Researcher: The target is a DUF3107 domain-containing protein from Actinomycetota: MDIRIGVSHATREISLEMPDDDKSISKTKSAVEAALAGESAILWLTDKRGKETAIPSAKIAFVEFGAPNGDRKMGFGS

The starting binder is an antibody Fv: VH: QVQLVQSGAEVKKPGASVKVSCKASGYNFNIHRINWMRQAPGQGLEWMGWITPLLGKTKYADKFQGRVTFTLDTSISTAYMELSRLRSDDTAVYYCARIANAALGFAYWGQGTLVTVSS VL: DVVMTQSPLSLPVTLGQPASISCRSSQSLVDKDGNTRLHWYLQKPGQSPQLLIYKASNRASGVPDRFSGSGSGTDFTLKISRVEAEDVGVYYCMQSIQSPYTFGQGTKLEIK

The two are predicted to dock like this:
Amino acid sequence: MDIRIGVSHATREISLEMPDDDKSISKTKSAVEAALAGESAILWLTDKRGKETAIPSAKIAFVEFGAPNGDRKMGFGS
Amino acid sequence: QVQLVQSGAEVKKPGASVKVSCKASGYNFNIHRINWMRQAPGQGLEWMGWITPLLGKTKYADKFQGRVTFTLDTSISTAYMELSRLRSDDTAVYYCARIANAALGFAYWGQGTLVTVSS
Amino acid sequence: DVVMTQSPLSLPVTLGQPASISCRSSQSLVDKDGNTRLHWYLQKPGQSPQLLIYKASNRASGVPDRFSGSGSGTDFTLKISRVEAEDVGVYYCMQSIQSPYTFGQGTKLEIK
């Protein structure tokens, strides 16, 4: 599952490839939701390779999820 | 510009139900909680609960548990609050609100919806 | 539930003079990450509440610097250094440390 995170005062977005199993997707969404709701001070994400990323929740400008059930085109536009 | 626009005022009889809408724009509706508050005339503010579009989860204040239901229509970026078995002391202005990311407080409020319950 | 107690409940102030509003919580509002979950709102006549101060001491976007918040733990203060006519309304403190989120009863600020 692809996730893009905008960070305040940063010129580039953070892009992560997260694990795609249902349990991991739910865990990722729960962590993001808790960070955006202010229930955690740091958003910790572990990508599918085991790389850990830590983002202060106060610095998160936006989060975008890939569309696993949406109209996803793999680099080929119509 | 984050904007929350609520449905118009309602007059209801005791025992009826009311459904208030809150249409969001200017942000990704799917990742932010919508909170609901109410304010009886001349009174203070009371938190009713929240719904999270991302997880489909709800939290209701115990006072409203069993009478309030929060729902969503993500295709039109709209949240709904339904309150059933209305009583006269449910007369209030109902608000939807959202936290700004870093603030932890409600930075964005709807304009409010007056619900009047009278016989 | 966390009880939020404001004082005074009515605050007549002479234009241009300072004002101070107290808010006390029945338990600490400091979370496990060190954030103080206390926020202040102003509700002007006929309007929705607007966020004034978040996390005890931070001014929300567009809020004039004559507004300041202080305190930690259970005792909090909102100060207005010079009251202006546009400051009329009801001020609420709110805690977001635990559900249900609760508000103080409000402080009505009036120009006398």
């Amino acid at each position: 599952m692809d996730i893009r995170i905008g960070v305040s005062h940063a010129t580039r977005e953070i892009s992560l490839e997260m694990p795609d199993d249902d349990k991991s997707i739910s865990k990722t969404k729960s962590a993001v939701e808790a960070a955006l709701a202010g229930e955690s001070a740091i958003l910790w994400l572990t990508d599918k390779r085991g790389k850990e990323t830590a983002i202060p929740s106060a610095k998160i400008a936006f989060v975008e999820f890939g569309a696993p059930n949406g109209d996803r085109k793999m680099g080929f536009g119509s | 510009q984050v904007q929350l626009v609520q449905s118009g005022a309602e007059v209801k009889k005791p025992g009826a139900s009311v459904k208030v809408s809150c249409k969001a724009s200017g942000y990704n509706f799917n990742i932010h909680r919508i909170n609901w508050m109410r304010q009886a005339p001349g009174q203070g503010l009371e938190w009713m609960g929240w719904i999270t579009p991302l997880l489909g989860k709800t939290k209701y204040a115990d006072k409203f548990q069993g009478r309030v239901t929060f729902t969503l229509d993500t295709s039109i970026s709209t949240a709904y609050m339904e309150l059933s078995r209305l009583r006269s002391d449910d007369t209030a202005v109902y608000y939807c609100a959202r936290i700004a990311n870093a603030a932890l407080g409600f930075a964005y409020w709807g304009q409010g919806t007056l619900v009047t319950v009278s016989s | 539930d966390v009880v939020m107690t404001q004082s005074p409940l009515s605050l007549p102030v002479t234009l241009g003079q300072p004002a101070s509003i107290s808010c006390r919580s029945s338990q600490s509002l400091v979370d496990k990450d060190g954030n103080t979950r206390l926020h202040w709102y102003l509700q002007k006549p006929g309007q929705s509440p607007q966020l004034l101060i978040y996390k005890a001491s931070n001014r929300a976007s567009g809020v004039p610097d004559r507004f300041s918040g202080s305190g930690s733990g259970t005792d909090f203060t909102l100060k207005i250094s010079r009251v202006e006519a546009e400051d009329v309304g009801v001020y609420y403190c709110m805690q977001s440390i635990q559900s249900p989120y609760t508000f103080g009863q409000g402080t009505k600020l009036e120009i006398k």

How does it sit?

Modeller: The structures and outcomes here are all computed predictions, not measurements. Numbering is sequential along each chain, with antibody residues marked heavy or light.

Heavy CDR1 and CDR2 lie against a target helix around Lys29 to Ala37 and reach a strand at Val63 and Phe65. Heavy CDR3 and light CDR1 meet the target's loops at Gly38, Ala41 and Ile60. This design is the template until a variant outranks it.

Researcher: Light Arg37 hydrogen-bonds to the backbone of target Gly38. What does Arg37Phe do?

Modeller: It ranks far lower, with no reliably predicted pose. Phenylalanine's side chain cannot donate that hydrogen bond, which may be why.

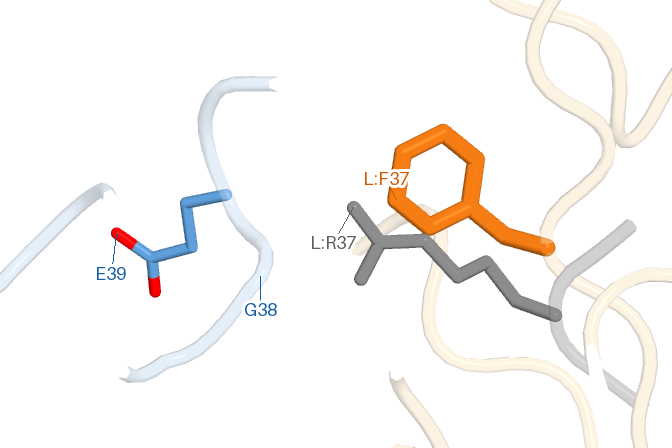
Light Arg37Phe is shown by target Gly38 and Glu39, with the old side chain gray, the new one orange and target residues blue. The close-ups each come from a single predicted structure, whose polar contacts are dashed; the discussion ignores those that don't recur across predictions.

Researcher: Heavy Asn101 hydrogen-bonds to the backbone of target Ile60. How does Asn101Gly fare?

Modeller: The calculation strongly disfavors it and leaves the complex uncertain. Glycine removes the bonding amide and probably loosens the loop.

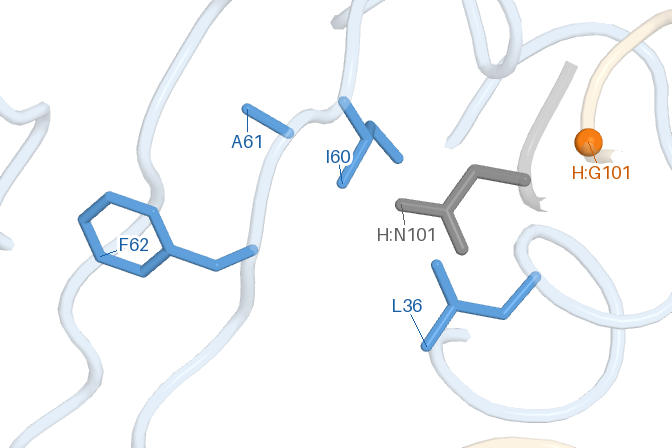
Heavy Asn101Gly is shown with target Leu36, Ile60, Ala61 and Phe62.

Researcher: Heavy Leu54, in CDR2, rests against target Lys29, Glu33 and Phe65. What about Leu54Asn?

Modeller: That is expected to reduce affinity sharply. No dependable pose emerges; a polar amide likely suits the aromatic ring and neighboring side-chain carbons poorly.

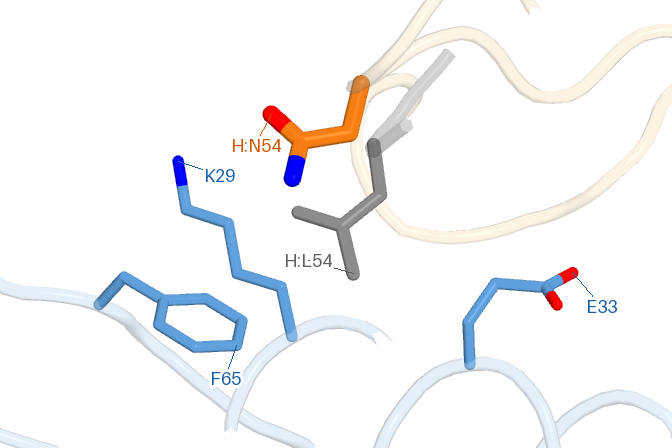
Heavy Leu54Asn is overlaid on the template's pose beside target Lys29, Glu33 and Phe65.

Researcher: Heavy Arg33, in CDR1, touches target Ala37 and forms salt bridges with target Glu33 and Glu39. What follows from Arg33Asp?

Modeller: The variant ranks much lower and cannot be placed with confidence. Aspartate brings negative charge toward those glutamates, presumably turning attraction into repulsion.

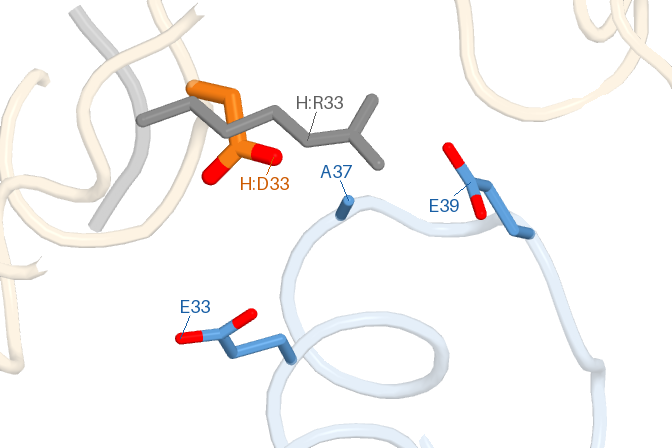
Heavy Arg33Asp appears with target Glu33, Ala37 and Glu39.

Researcher: Heavy Leu55 lies on target Lys29, Ser30 and Glu33. And Leu55Phe?

Modeller: It is predicted to diminish binding greatly, and its placement is unclear. The rigid ring may be too bulky against the helix.

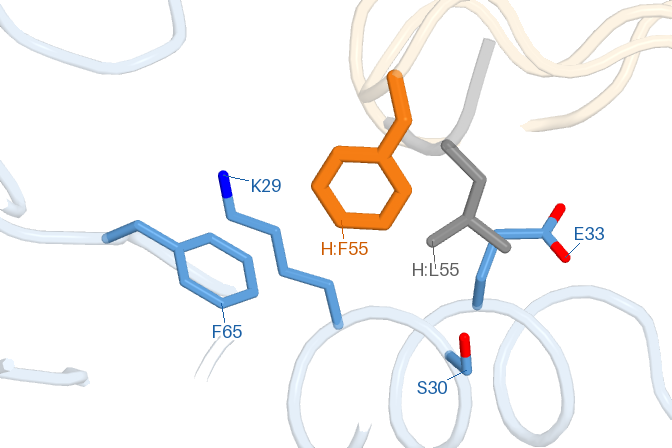
Heavy Leu55Phe appears with target Lys29, Ser30, Glu33 and Phe65.

Researcher: Back at heavy Arg33, which pairs with the target glutamates, what does Arg33Leu give?

Modeller: It ranks far below the template, without a trustworthy pose. Leucine adds no negative charge, so losing arginine's interactions seems costly even without repulsion.

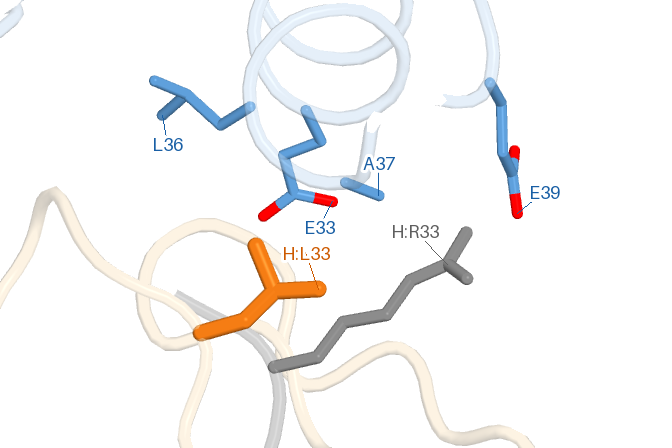
Heavy Arg33Leu is drawn with target Glu33, Leu36, Ala37 and Glu39.

Researcher: Heavy Thr52, in CDR2, sits against target Glu33. How about Thr52His?

Modeller: It is heavily disfavored by the calculation, which finds no convincing arrangement. The imidazole ring may crowd the glutamate.

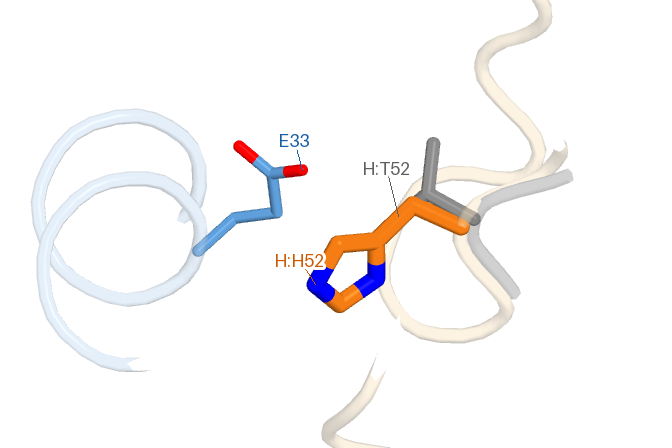
Heavy Thr52His is drawn beside target Glu33.

Researcher: What if the salt-bridging heavy Arg33 takes the replacement Arg33Glu?

Modeller: Expected affinity is greatly reduced, and the pose is uncertain. Glutamate reaches farther than aspartate but probably meets the same repulsion.

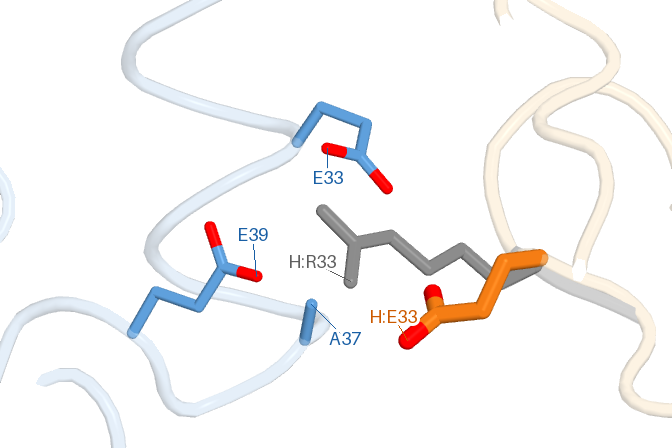
Heavy Arg33Glu is overlaid on the template's pose near target Glu33, Ala37 and Glu39.

Researcher: And heavy Arg33Val, at that same contact with target Ala37 and the glutamates?

Modeller: This ranks far lower too, with no reliable placement. Short, neutral valine cannot form salt bridges, the likely problem. The starting design remains the template.

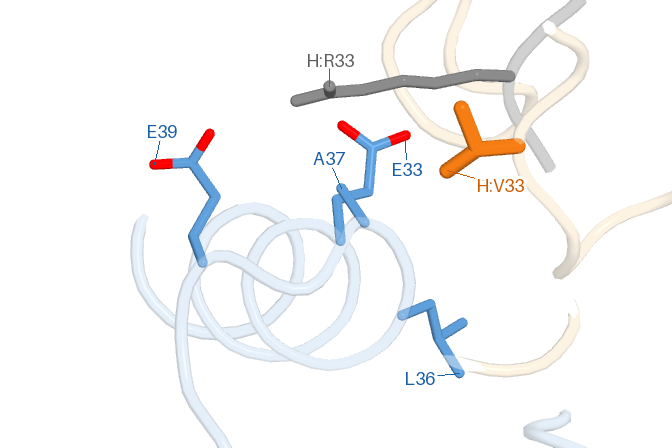
Heavy Arg33Val is shown with target Glu33, Leu36, Ala37 and Glu39.

Researcher: What does heavy Thr52Ser do where threonine leans on target Glu33?

Modeller: The modelled interface improves greatly, and this becomes the template. Serine hydrogen-bonds to that glutamate. Shedding threonine's methyl may let the hydroxyl orient better, and a tight space would also fit the histidine result.

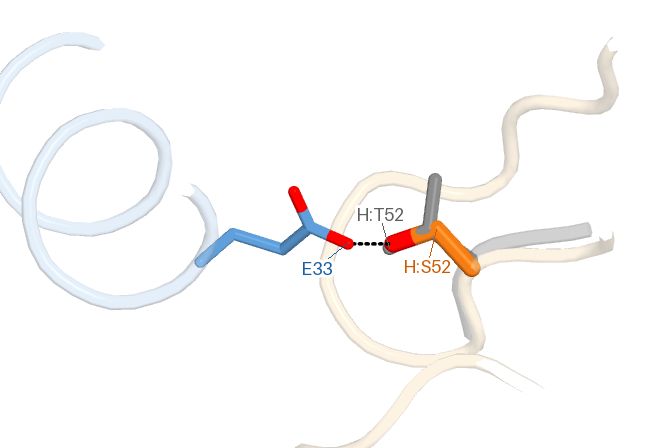
Heavy Thr52Ser is shown beside target Glu33.

Researcher: In this template, heavy Asn101 touches target Leu36 and hydrogen-bonds to the backbone at Ser57 and Ile60. What about Asn101Phe?

Modeller: The modelled interface deteriorates severely. The ring contacts target Leu36 and Ile60, but the hydrogen bonds vanish, and heavy Ala102 loses touch with target Ala58. As with glycine, the missing amide is the likely cause.

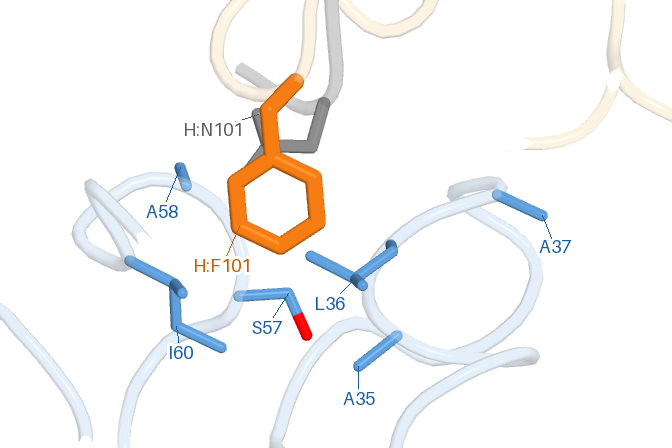
Heavy Asn101Phe appears among target Ala35, Leu36, Ala37, Ser57, Ala58 and Ile60.

Researcher: Light Asn35, in CDR1, only grazes target Ala41. How does Asn35Val compare?

Modeller: It ranks about level, so the template stays. Valine makes no consistent target contact. Hydrogen bonds to the target backbone also disappear, from heavy Asn28 to Val63 and from light Asp33 to Ala41. The contacts don't explain why the ranking holds.

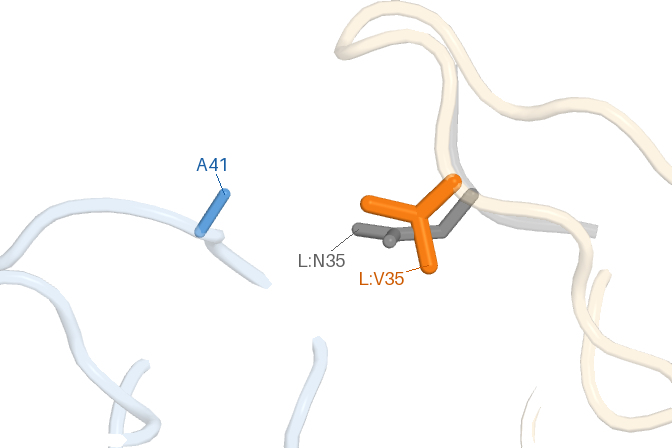
Light Asn35Val appears beside target Ala41.

Researcher: Heavy Asn28, in CDR1, makes that bond to the backbone of target Val63. What happens with Asn28Gln?

Modeller: It ranks higher and joins heavy Ser52 in the template. Glutamine keeps the bond, while heavy Ile31 trades contact with target Phe65 for Phe62. The longer side chain may let the loop settle more comfortably on the strand.

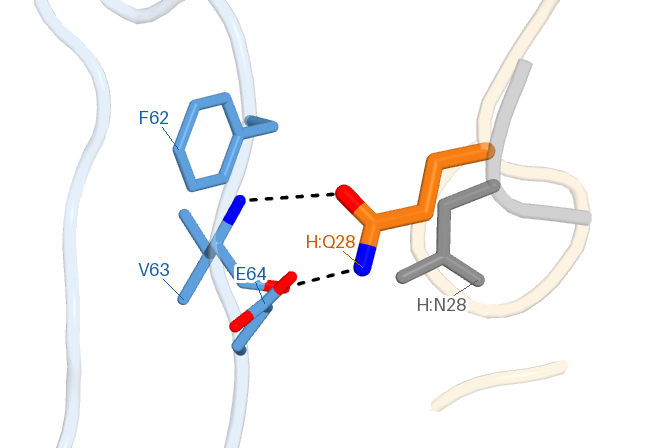
Heavy Asn28Gln is drawn with target Phe62, Val63 and Glu64.

Researcher: Heavy Leu54 now nestles among target Lys29, Val32, Glu33 and Phe65. What about Leu54Phe?

Modeller: It is predicted to diminish binding substantially. The ring loses target Val32 while retaining the other neighbors. Taken with asparagine, this suggests the site needs leucine's shape as well as its hydrophobicity.

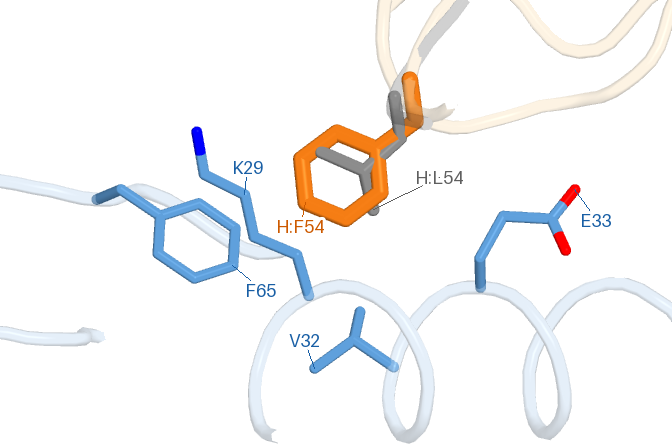
Heavy Leu54Phe is drawn with target Lys29, Val32, Glu33 and Phe65.

Researcher: Heavy Ile31 contacts target Leu36, Phe62 and Val63. How does Ile31Ala fare?

Modeller: It ranks much lower. Alanine only brushes target Leu36, and hydrogen bonds to the target backbone are lost from heavy Asn101 to Ser57 and light Asp33 to Ala41. Underfilling this hydrophobic patch may unsettle the wider interface.

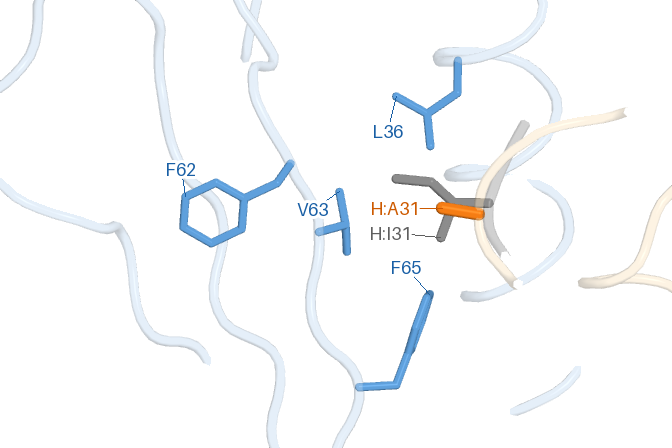
Heavy Ile31Ala is shown with target Leu36, Phe62, Val63 and Phe65.

Researcher: With heavy Ile31 still on that patch in the template, what does Ile31Leu do?

Modeller: It is expected to enhance affinity and is kept. Leucine contacts target Leu36 and Val63 but not Phe62, so the contacts alone don't explain the gain. Similar bulk with different branching may fit more easily.

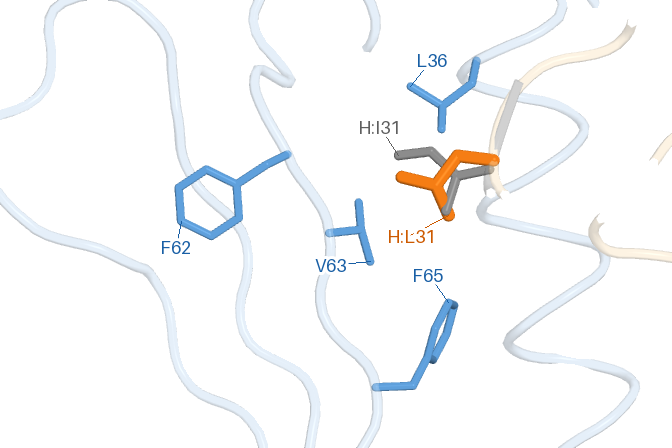
Heavy Ile31Leu is shown with target Leu36, Phe62, Val63 and Phe65.

Researcher: Which design is best overall?

Modeller: Heavy Asn28Gln/Ile31Leu/Thr52Ser, which ranks far higher than the start and has a confidently predicted interface: VH: QVQLVQSGAEVKKPGASVKVSCKASGYQFNLHRINWMRQAPGQGLEWMGWISPLLGKTKYADKFQGRVTFTLDTSISTAYMELSRLRSDDTAVYYCARIANAALGFAYWGQGTLVTVSS VL: DVVMTQSPLSLPVTLGQPASISCRSSQSLVDKDGNTRLHWYLQKPGQSPQLLIYKASNRASGVPDRFSGSGSGTDFTLKISRVEAEDVGVYYCMQSIQSPYTFGQGTKLEIK

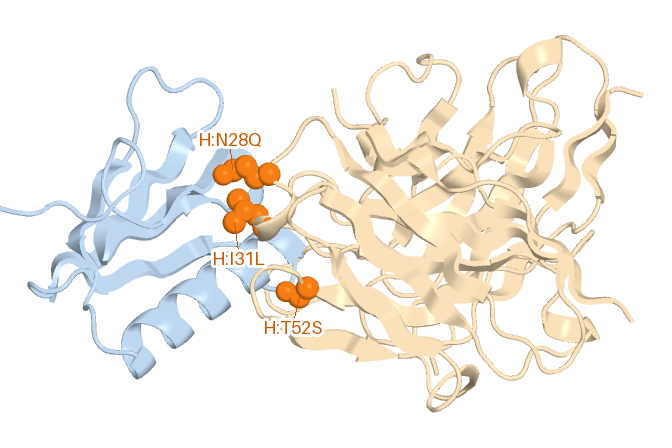
The whole final complex shows the target in pale blue, the binder in pale orange and side chains that differ from the start as orange spheres.

Researcher: What does this target want from a binder?

Modeller: The predictions favor arginine at heavy 33 facing target Glu33 and Glu39, with a small serine at heavy 52 bonding to target Glu33. They favor leucines at heavy 31, 54 and 55 along the helix and adjoining strand. They also favor polar side chains that reach the target backbone: heavy Gln28 to Val63, heavy Asn101 to Ser57 and Ile60, and light Arg37 to Gly38.

They argue against acidic or aliphatic residues at heavy 33, rings at heavy 52, 54, 55 and 101 or light 37, and alanine at heavy 31, asparagine at heavy 54 or glycine at heavy 101. The predicted gains come from keeping a side chain's chemistry while adjusting its length or branching.